Student: The target is the carbon monoxide dehydrogenase small chain.

Target sequence: MTKREVTFTLNGRPVTYLVEPRTTLLRALREHGVTSVKRGCEEGECGTCTVLLDGIPVKSCTLLALEVEGKAVLTVEGLVSKDGKLHPVQQAFIEGGGIQCGFCTPGMVLTAYALLSENPDPTEDDIRRALAGNLCRCTGYSGIFRSVKRAAELLKEGAGCCNS

Starting minibinder: GKKITDEDIEEYIKEHSIMRHVLSVYRLYRDKEKIERKLRKIAEKYGVDLDFVRFMYKNNEDVERFKHSMSKEFIRMLQQQ

In silico complex, binder last:
Amino acid sequence: MTKREVTFTLNGRPVTYLVEPRTTLLRALREHGVTSVKRGCEEGECGTCTVLLDGIPVKSCTLLALEVEGKAVLTVEGLVSKDGKLHPVQQAFIEGGGIQCGFCTPGMVLTAYALLSENPDPTEDDIRRALAGNLCRCTGYSGIFRSVKRAAELLKEGAGCCNS
Amino acid sequence: GKKITDEDIEEYIKEHSIMRHVLSVYRLYRDKEKIERKLRKIAEKYGVDLDFVRFMYKNNEDVERFKHSMSKEFIRMLQQQ
């Protein structure tokens, strides 16, 4: 198949990739050096490859790279501030014990980020529903639930300094 | 034999995108009015019946299993080509 250009925003910056129509977003990102997006099952099962597409968690291994034309992709690199500070959601996963291995954590963090953007006070059922697509073999979900609740607290503390 | 065409890829993208968006509404939103607005936007964007989009939302577990099976099979066939 003939390669095609796909132009999209990656972590706030425009990029253009040259891809075959069969190339998944996961493969395209990793081939261009975005290795925080982890290669897991590549069958849409585990969710290790999760990124945000226009703010929505997607399994990049089942998305074709062509699908992101004109859209915004966010990876965990995009959460880190310019001065290297971790995002509060990332900090919460460290504090809550949600980080045990490097494979599932980026996807979990991004999914939590998306959830908390729409639901700042999630119940455990809300968290379970949002995380249904992200499997973690390294930790029990109790640490992940704890980390998401801690992230919500940290975001409220930051929001409280200015308004609300 | 049979090769995956550009039309097959476009159909996969459309079907996969519809299901993905419906499932994300189920996963991320709790406000009933916001949910309805999001489902209407999906129906409008892809030119599909709103009642069918609502049906998918109501039957999200079946949609999840179908999306998983469909995407696994399609990506496997694409990688073999």

All structures and binding outcomes here are computational predictions, not assay results.

In the binder's first helix, R20 touches target V58 and L63 and forms a salt bridge with E67, while L28 rests on target L115. Is predicted binding tighter or looser after R20M/L28K?

Tutor: Much looser. M20 keeps only target L63, and K28 lies against target E118 instead of L115. Placing a charge at a hydrophobic contact is a likely cost, though either change could contribute. The starting design remains the parent sequence, on which the next variant is built.

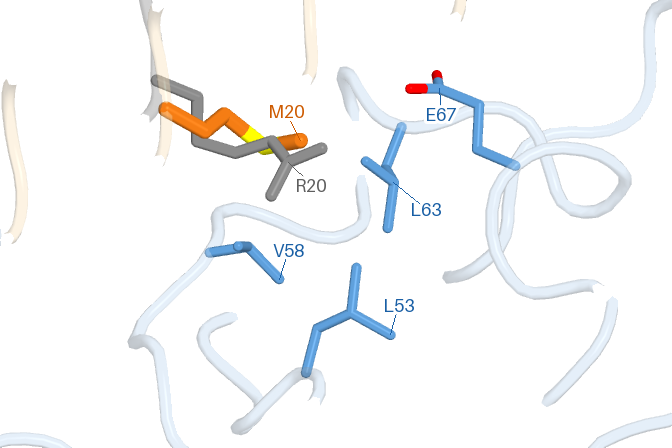
R20M, with the old side chain gray, the new one orange, and target L53, V58, L63 and E67 blue. Throughout, dashed lines are the polar contacts of just the one model drawn; the discussion ignores those that don't recur across predictions.

Student: In the same helix, H16 hydrogen-bonds to target T62, and S24 grazes target I56. Could H16D/S24P cost the binder some grip?

Tutor: Yes, the predicted grip loosens greatly, and no reliable bound arrangement emerges. Proline lacks the backbone NH that a helix uses for hydrogen bonding, and aspartate brings negative charge near target E67. Either could be responsible.

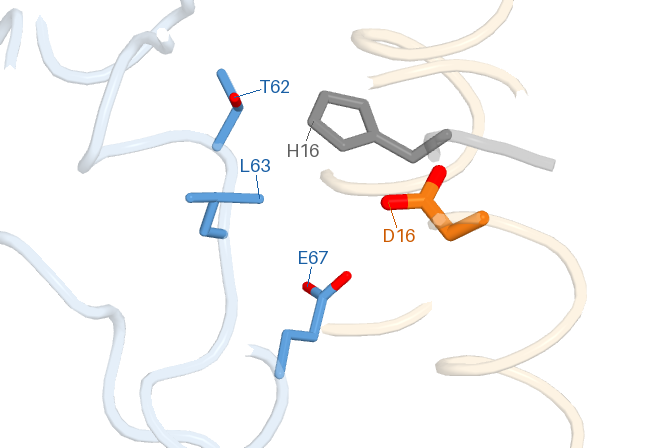
H16D with target T62, L63 and E67.

Student: R20E/L28K revisits the arginine paired with target E67 and the leucine on target L115. Does predicted binding go up, down, or stay flat?

Tutor: Far down, and the binder cannot be placed with confidence. Glutamate may repel target E67, but both variants containing L28K fare badly, so losing the leucine is also a suspect.

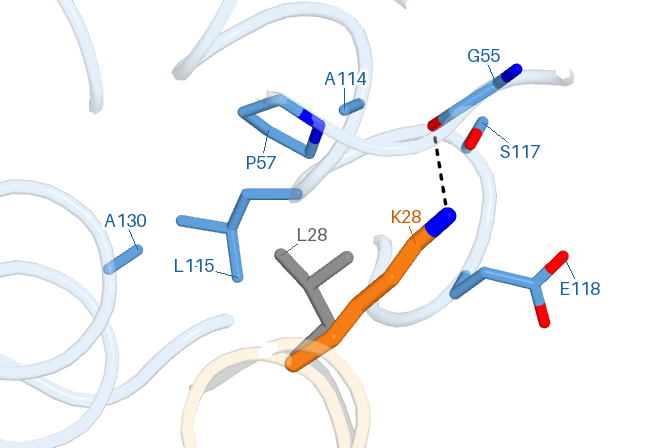
L28K with target P57, A114, L115, E118 and A130.

Student: Binder L28 touches target L115, and Y29, in the following loop, leans on target E118. Claim: L28M/Y29Q binds better than the parent sequence. Agree or disagree?

Tutor: Disagree; it is predicted to be about equal and is not kept. M28 nestles among target P57, A114, L115 and A130, while Q29 hydrogen-bonds to target E118. Methionine probably preserves the hydrophobic character this patch suits, which lysine does not.

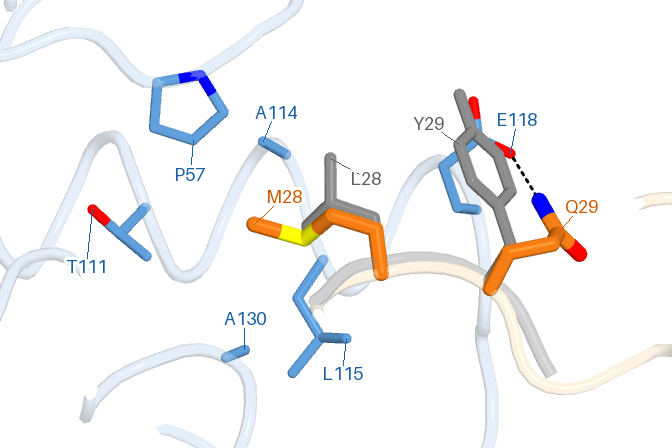
L28M/Y29Q with target P57, A114, L115, E118 and A130.

Student: R20Y/D31S replaces the arginine contacting target V58, L63 and E67, plus a loop aspartate with no lasting target contact. Tighter or looser?

Tutor: Tighter, by prediction, and this becomes the parent sequence. Y20 lies against target L53 and V58, S31 stays uninvolved, and binder R30 loses its salt bridge to target D125. An aromatic ring on that hydrophobic strand surface plausibly outweighs arginine's lost charge pairing, although D31S may contribute.

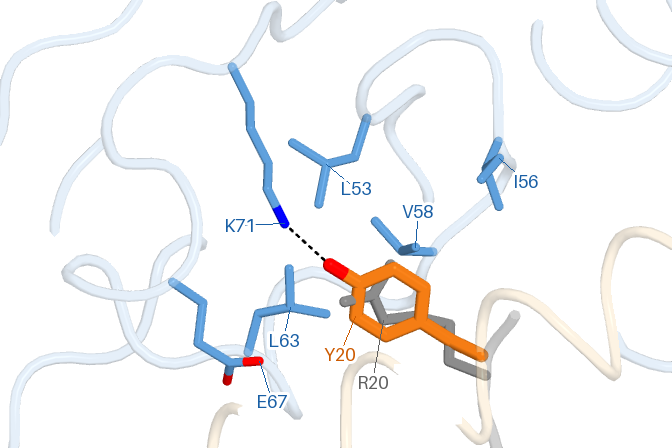
R20Y with target L53, I56, V58, L63, E67 and K71.

Student: In the binder's fourth helix, F74 brushes target L64, and L78 sits against target R22 and L64. Could F74L/L78F weaken the hold?

Tutor: Yes, the modelled hold weakens sharply, leaving no trustworthy pose. Both positions remain hydrophobic, so shape may be the issue: a rigid ring may not fit where leucine does, or shrinking residue 74 may disturb the binder's own packing.

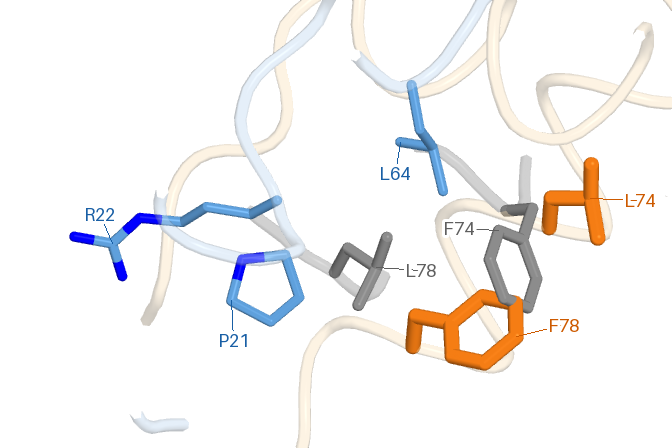
F74L/L78F laid onto the parent sequence's pose, with target P21, R22 and L64.

Student: F74S/L78F changes that same pair beside target L64 and R22. Up, down, or flat?

Tutor: Far down in the prediction. Neither new residue keeps steady contact. Binder H68 leaves target G44 and binder K72 loses its salt bridge to target E43, although binder R27 gains target P57. The fourth helix seems less well seated. L78F is common to both variants, but never appears without a change at 74.

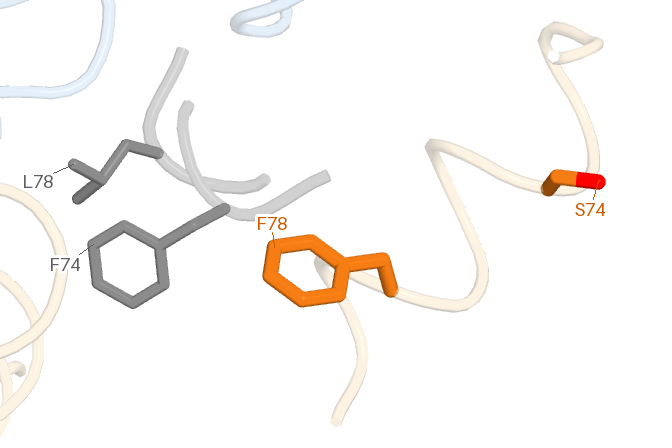
F74S/L78F, with the parent binder laid onto the new pose and no target residue near enough to draw.

Student: Binder S24 now touches target I56, S71 in the fourth helix touches target T62, and terminal Q81 skims target R22. Claim: S24N/S71P/Q81M improves on the parent sequence. Agree?

Tutor: Disagree; it is predicted to bind far worse, with no dependable placement. Proline could distort the helix just where it meets the target, though the other changes cannot be cleared.

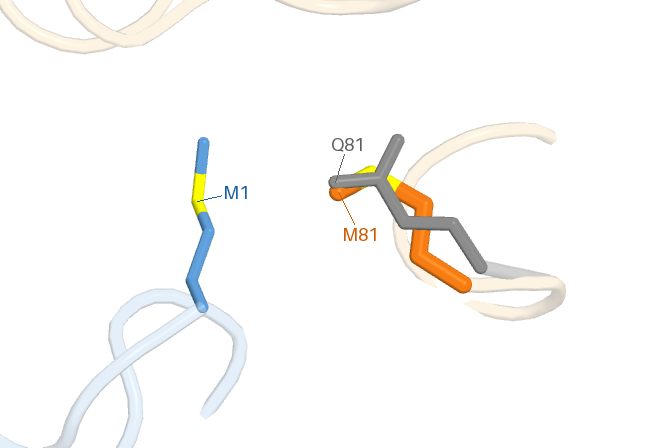
Q81M laid onto the parent sequence's pose, with target M1.

Student: Binder H16 now contacts target T62 and L63 and hydrogen-bonds to E67, while Y29 rests on target E118. Tighter or looser after H16R/Y29K?

Tutor: Far looser, as computed. R16 forms a salt bridge with target E67 and hydrogen-bonds to the T62 backbone, but K29 has no steady partner and the binder shifts. Despite some new contacts elsewhere, binder Y12, Y20 and H21 lose interactions with target T62, L53 and I56, respectively. The longer arginine may gain its salt bridge at its neighbours' expense.

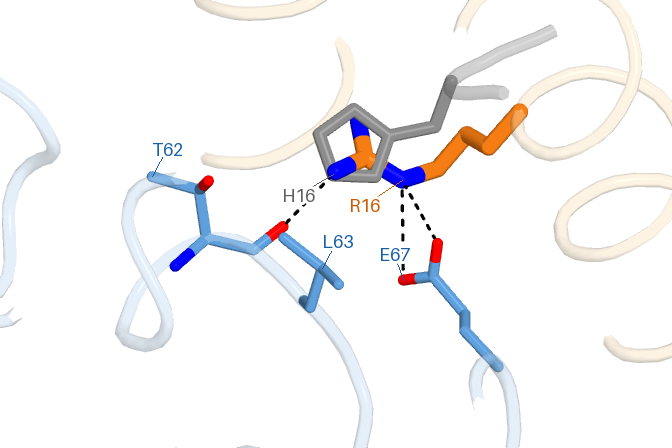
H16R with target T62, L63 and E67.

Student: K58, in the binder's third helix, has no steady target contact, and I75, in the fourth, touches target T24. Could K58R/I75L cost some grip?

Tutor: No, the predicted grip tightens, and both changes enter the parent sequence. L75 settles on target T62, while R58 stays off the interface. Binder E64 gains a salt bridge to target K59, and binder Q79 a hydrogen bond to the backbone of target R22. The fourth helix may sit more snugly, but neither change is isolated.

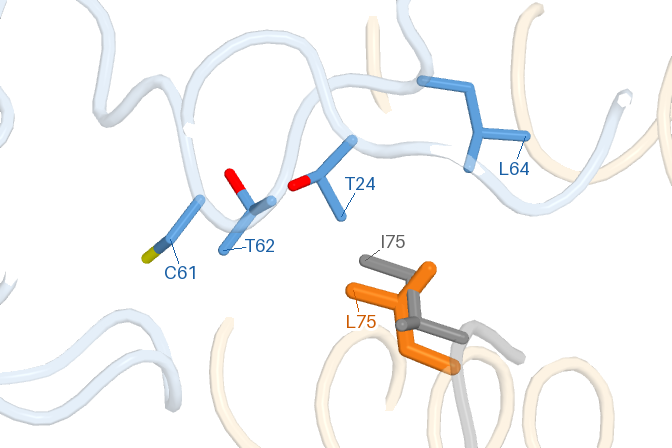
I75L with target T24, C61, T62 and L64.

Student: Binder loop residue R30 pairs with target D126, near the like-charged R129, and K34 in the second helix pairs with target E118. Up, down, or flat for R30K/K34R?

Tutor: Predicted binding is flat, so the parent sequence stays. Both salt bridges survive. R34 adds a hydrogen bond to the backbone of target E118, and the backbone of binder Y26 bonds to target R129, without evident benefit. Either positive side chain seems adequate in this setting.

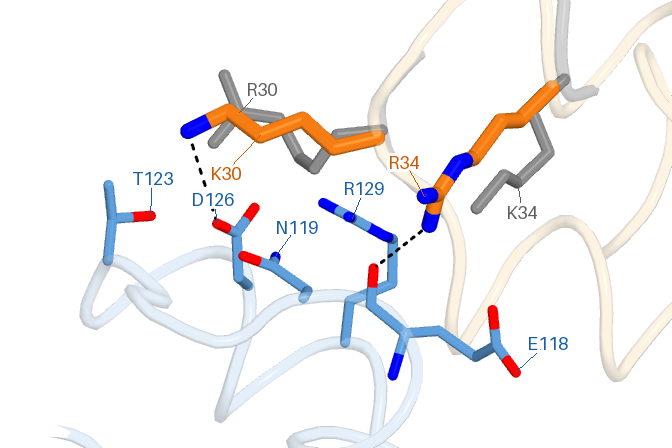
R30K/K34R with target E118, D126 and R129.

Student: Binder Y20 covers target L53 and V58, and K72 in the fourth helix forms a salt bridge with target E43. Claim: Y20R/K72R is the better binder. Agree or disagree?

Tutor: Disagree; it is expected to bind worse. R72 maintains the pairing with target E43. R20 keeps target V58 and recovers the E67 salt bridge but gives up L53, and binder H21 and S24 both leave target I56. This suggests again that hydrophobic coverage here is worth more than the charge pair.

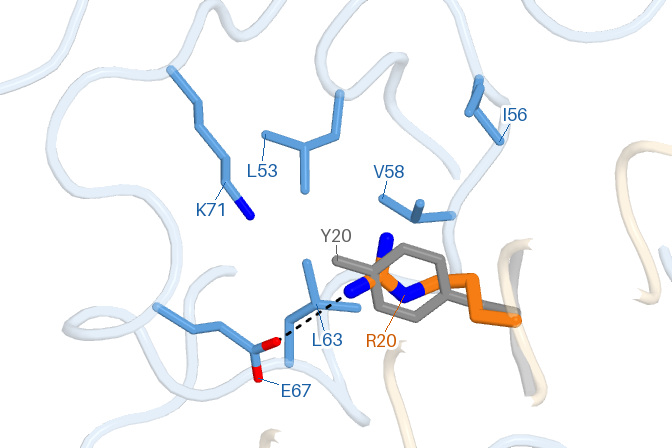
Y20R with target L53, I56, V58 and E67.

Student: Binder E64, in the fourth helix, pairs with target K59, and Q81 only just reaches target R22. Tighter or looser after E64W/Q81Y?

Tutor: Much looser in the model. W64 finds no steady partner, and Y81 remains marginal. Binder S71 loses target T62, while binder R27 picks up target P57. Trading a salt bridge for unused bulk probably unsettles the helix, though Q81Y may share the blame.

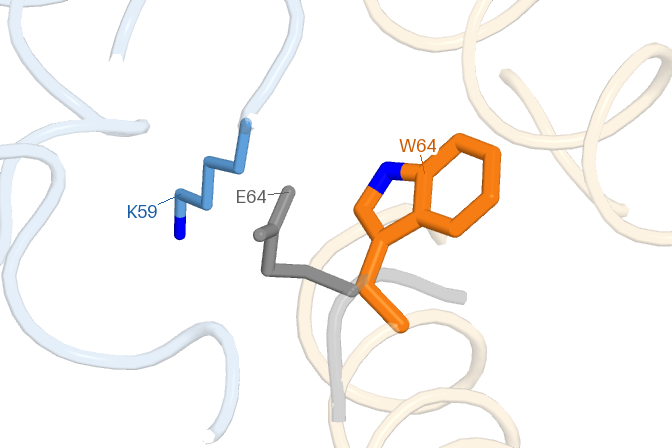
E64W with target K59.

Student: Binder Y29 touches target E118, K72 pairs with target E43, and L75 rests on target T62. Could Y29M/K72R/L75I loosen the grip?

Tutor: No, the computed grip tightens, making this the parent sequence. M29 and R72 keep those partners, and I75 reaches both target T24 and T62. The first helix adjusts too: H16 trades its hydrogen bond from target T62 to E67 and Y20 gains target I56, while Y12 loses its bond to target T62 and I13 leaves target L64. The contacts do not single out a cause, especially as K72R also occurs in a worse variant and L75I undoes part of a better one.

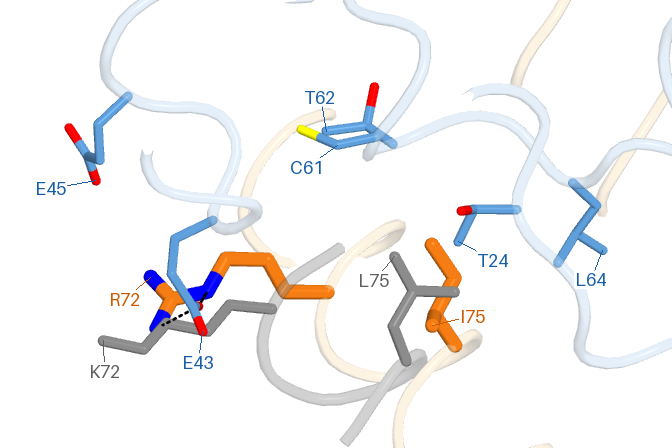
K72R/L75I with target T24, E43, E45 and T62.

Student: Binder K34 holds target E118 through a salt bridge and a hydrogen bond to its backbone. N60, in the fourth helix, has no steady target contact. Up, down, or flat for K34R/N60G?

Tutor: Steeply down, by prediction, with no convincing bound pose. K34R is tolerated alongside R30K in an earlier parent sequence, so suspicion leans toward glycine, whose flexibility can destabilize a helix.

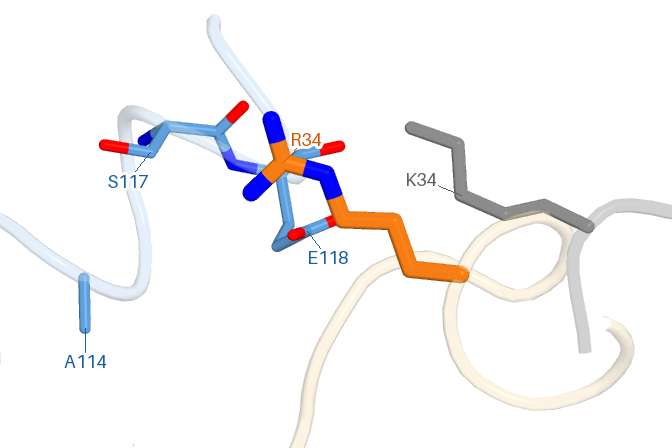
K34R laid onto the parent sequence's pose, with target A114, S117 and E118.

Student: Binder H68, in the fourth helix, hydrogen-bonds to the backbone of target E43 and touches G44. Neither K32, in the second helix, nor N60 steadily contacts the target. Claim: K32E/N60G/H68D beats the parent sequence. Agree?

Tutor: Disagree; predicted binding is far worse, and the binder's position is uncertain. Aspartate would face an acidic target loop containing E43 and E45, making repulsion plausible. However, N60G recurs here, and the charge reversal at 32 could also matter.

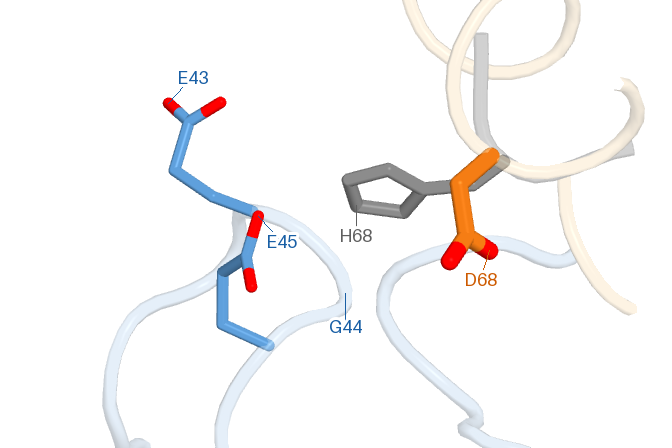
H68D laid onto the parent sequence's pose, with target E43, G44 and E45.

Student: Binder E7, in the first helix, has no regular target partner, while R30 forms a salt bridge with target D126. Tighter or looser after E7K/R30K?

Tutor: Far looser in the prediction, without a credible pose. Since K30 keeps that salt bridge in the R30K/K34R variant, E7K is the likelier cause, perhaps through altered charge balance. The contacts alone do not explain it.

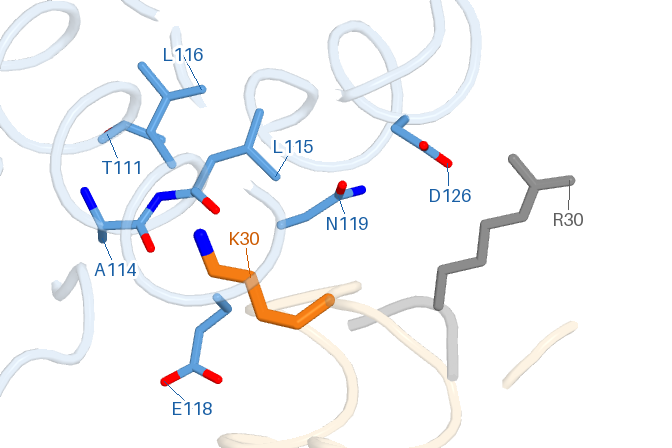
R30K laid onto the parent sequence's pose, with target L115, E118, N119 and D126.

Student: Which design comes out best overall?

Tutor: The one carrying R20Y/Y29M/D31S/K58R/K72R, with position 75 back at isoleucine. It is predicted to bind far better than the start, with a confidently modelled interface.

Final sequence: GKKITDEDIEEYIKEHSIMYHVLSVYRLMRSKEKIERKLRKIAEKYGVDLDFVRFMYRNNEDVERFKHSMSREFIRMLQQQ

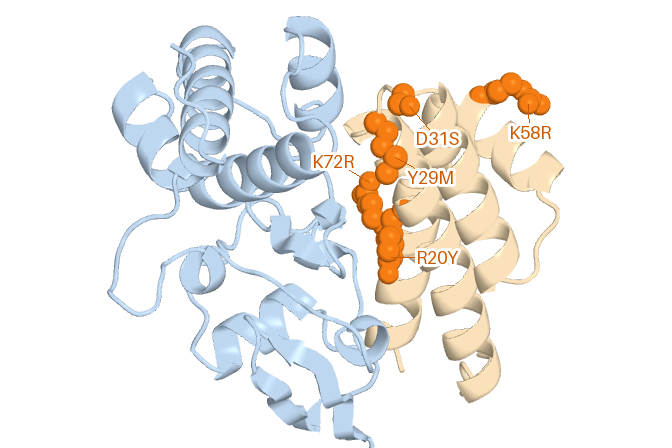
The whole final complex, with the target pale blue, the binder pale orange, and side chains that differ from the start as orange spheres.

Student: What does this target want from a binder?

Tutor: The predictions favor hydrophobic coverage from the first helix. Tyrosine at binder position 20 spans target L53, I56 and V58 and hydrogen-bonds to K71. Leucine or methionine at binder position 28 suits the target patch of P57, A114 and L115, and histidine at 16 fits beside target L63 and E67.

They also favor positive side chains at binder positions 30, 34 and 72, facing target D126, E118 and E43, respectively. Along the fourth helix, they favor keeping H68 against the target's acidic loop, isoleucine or leucine at 75 on target T62, and F74 and L78 on target L64.

The predictions discourage lysine at binder position 28, acidic residues at 16, 20 or 68, arginine at 16, tryptophan at 64, and proline or glycine within helices, even away from the interface. Because every variant combines changes, these preferences remain inferences about the individual positions.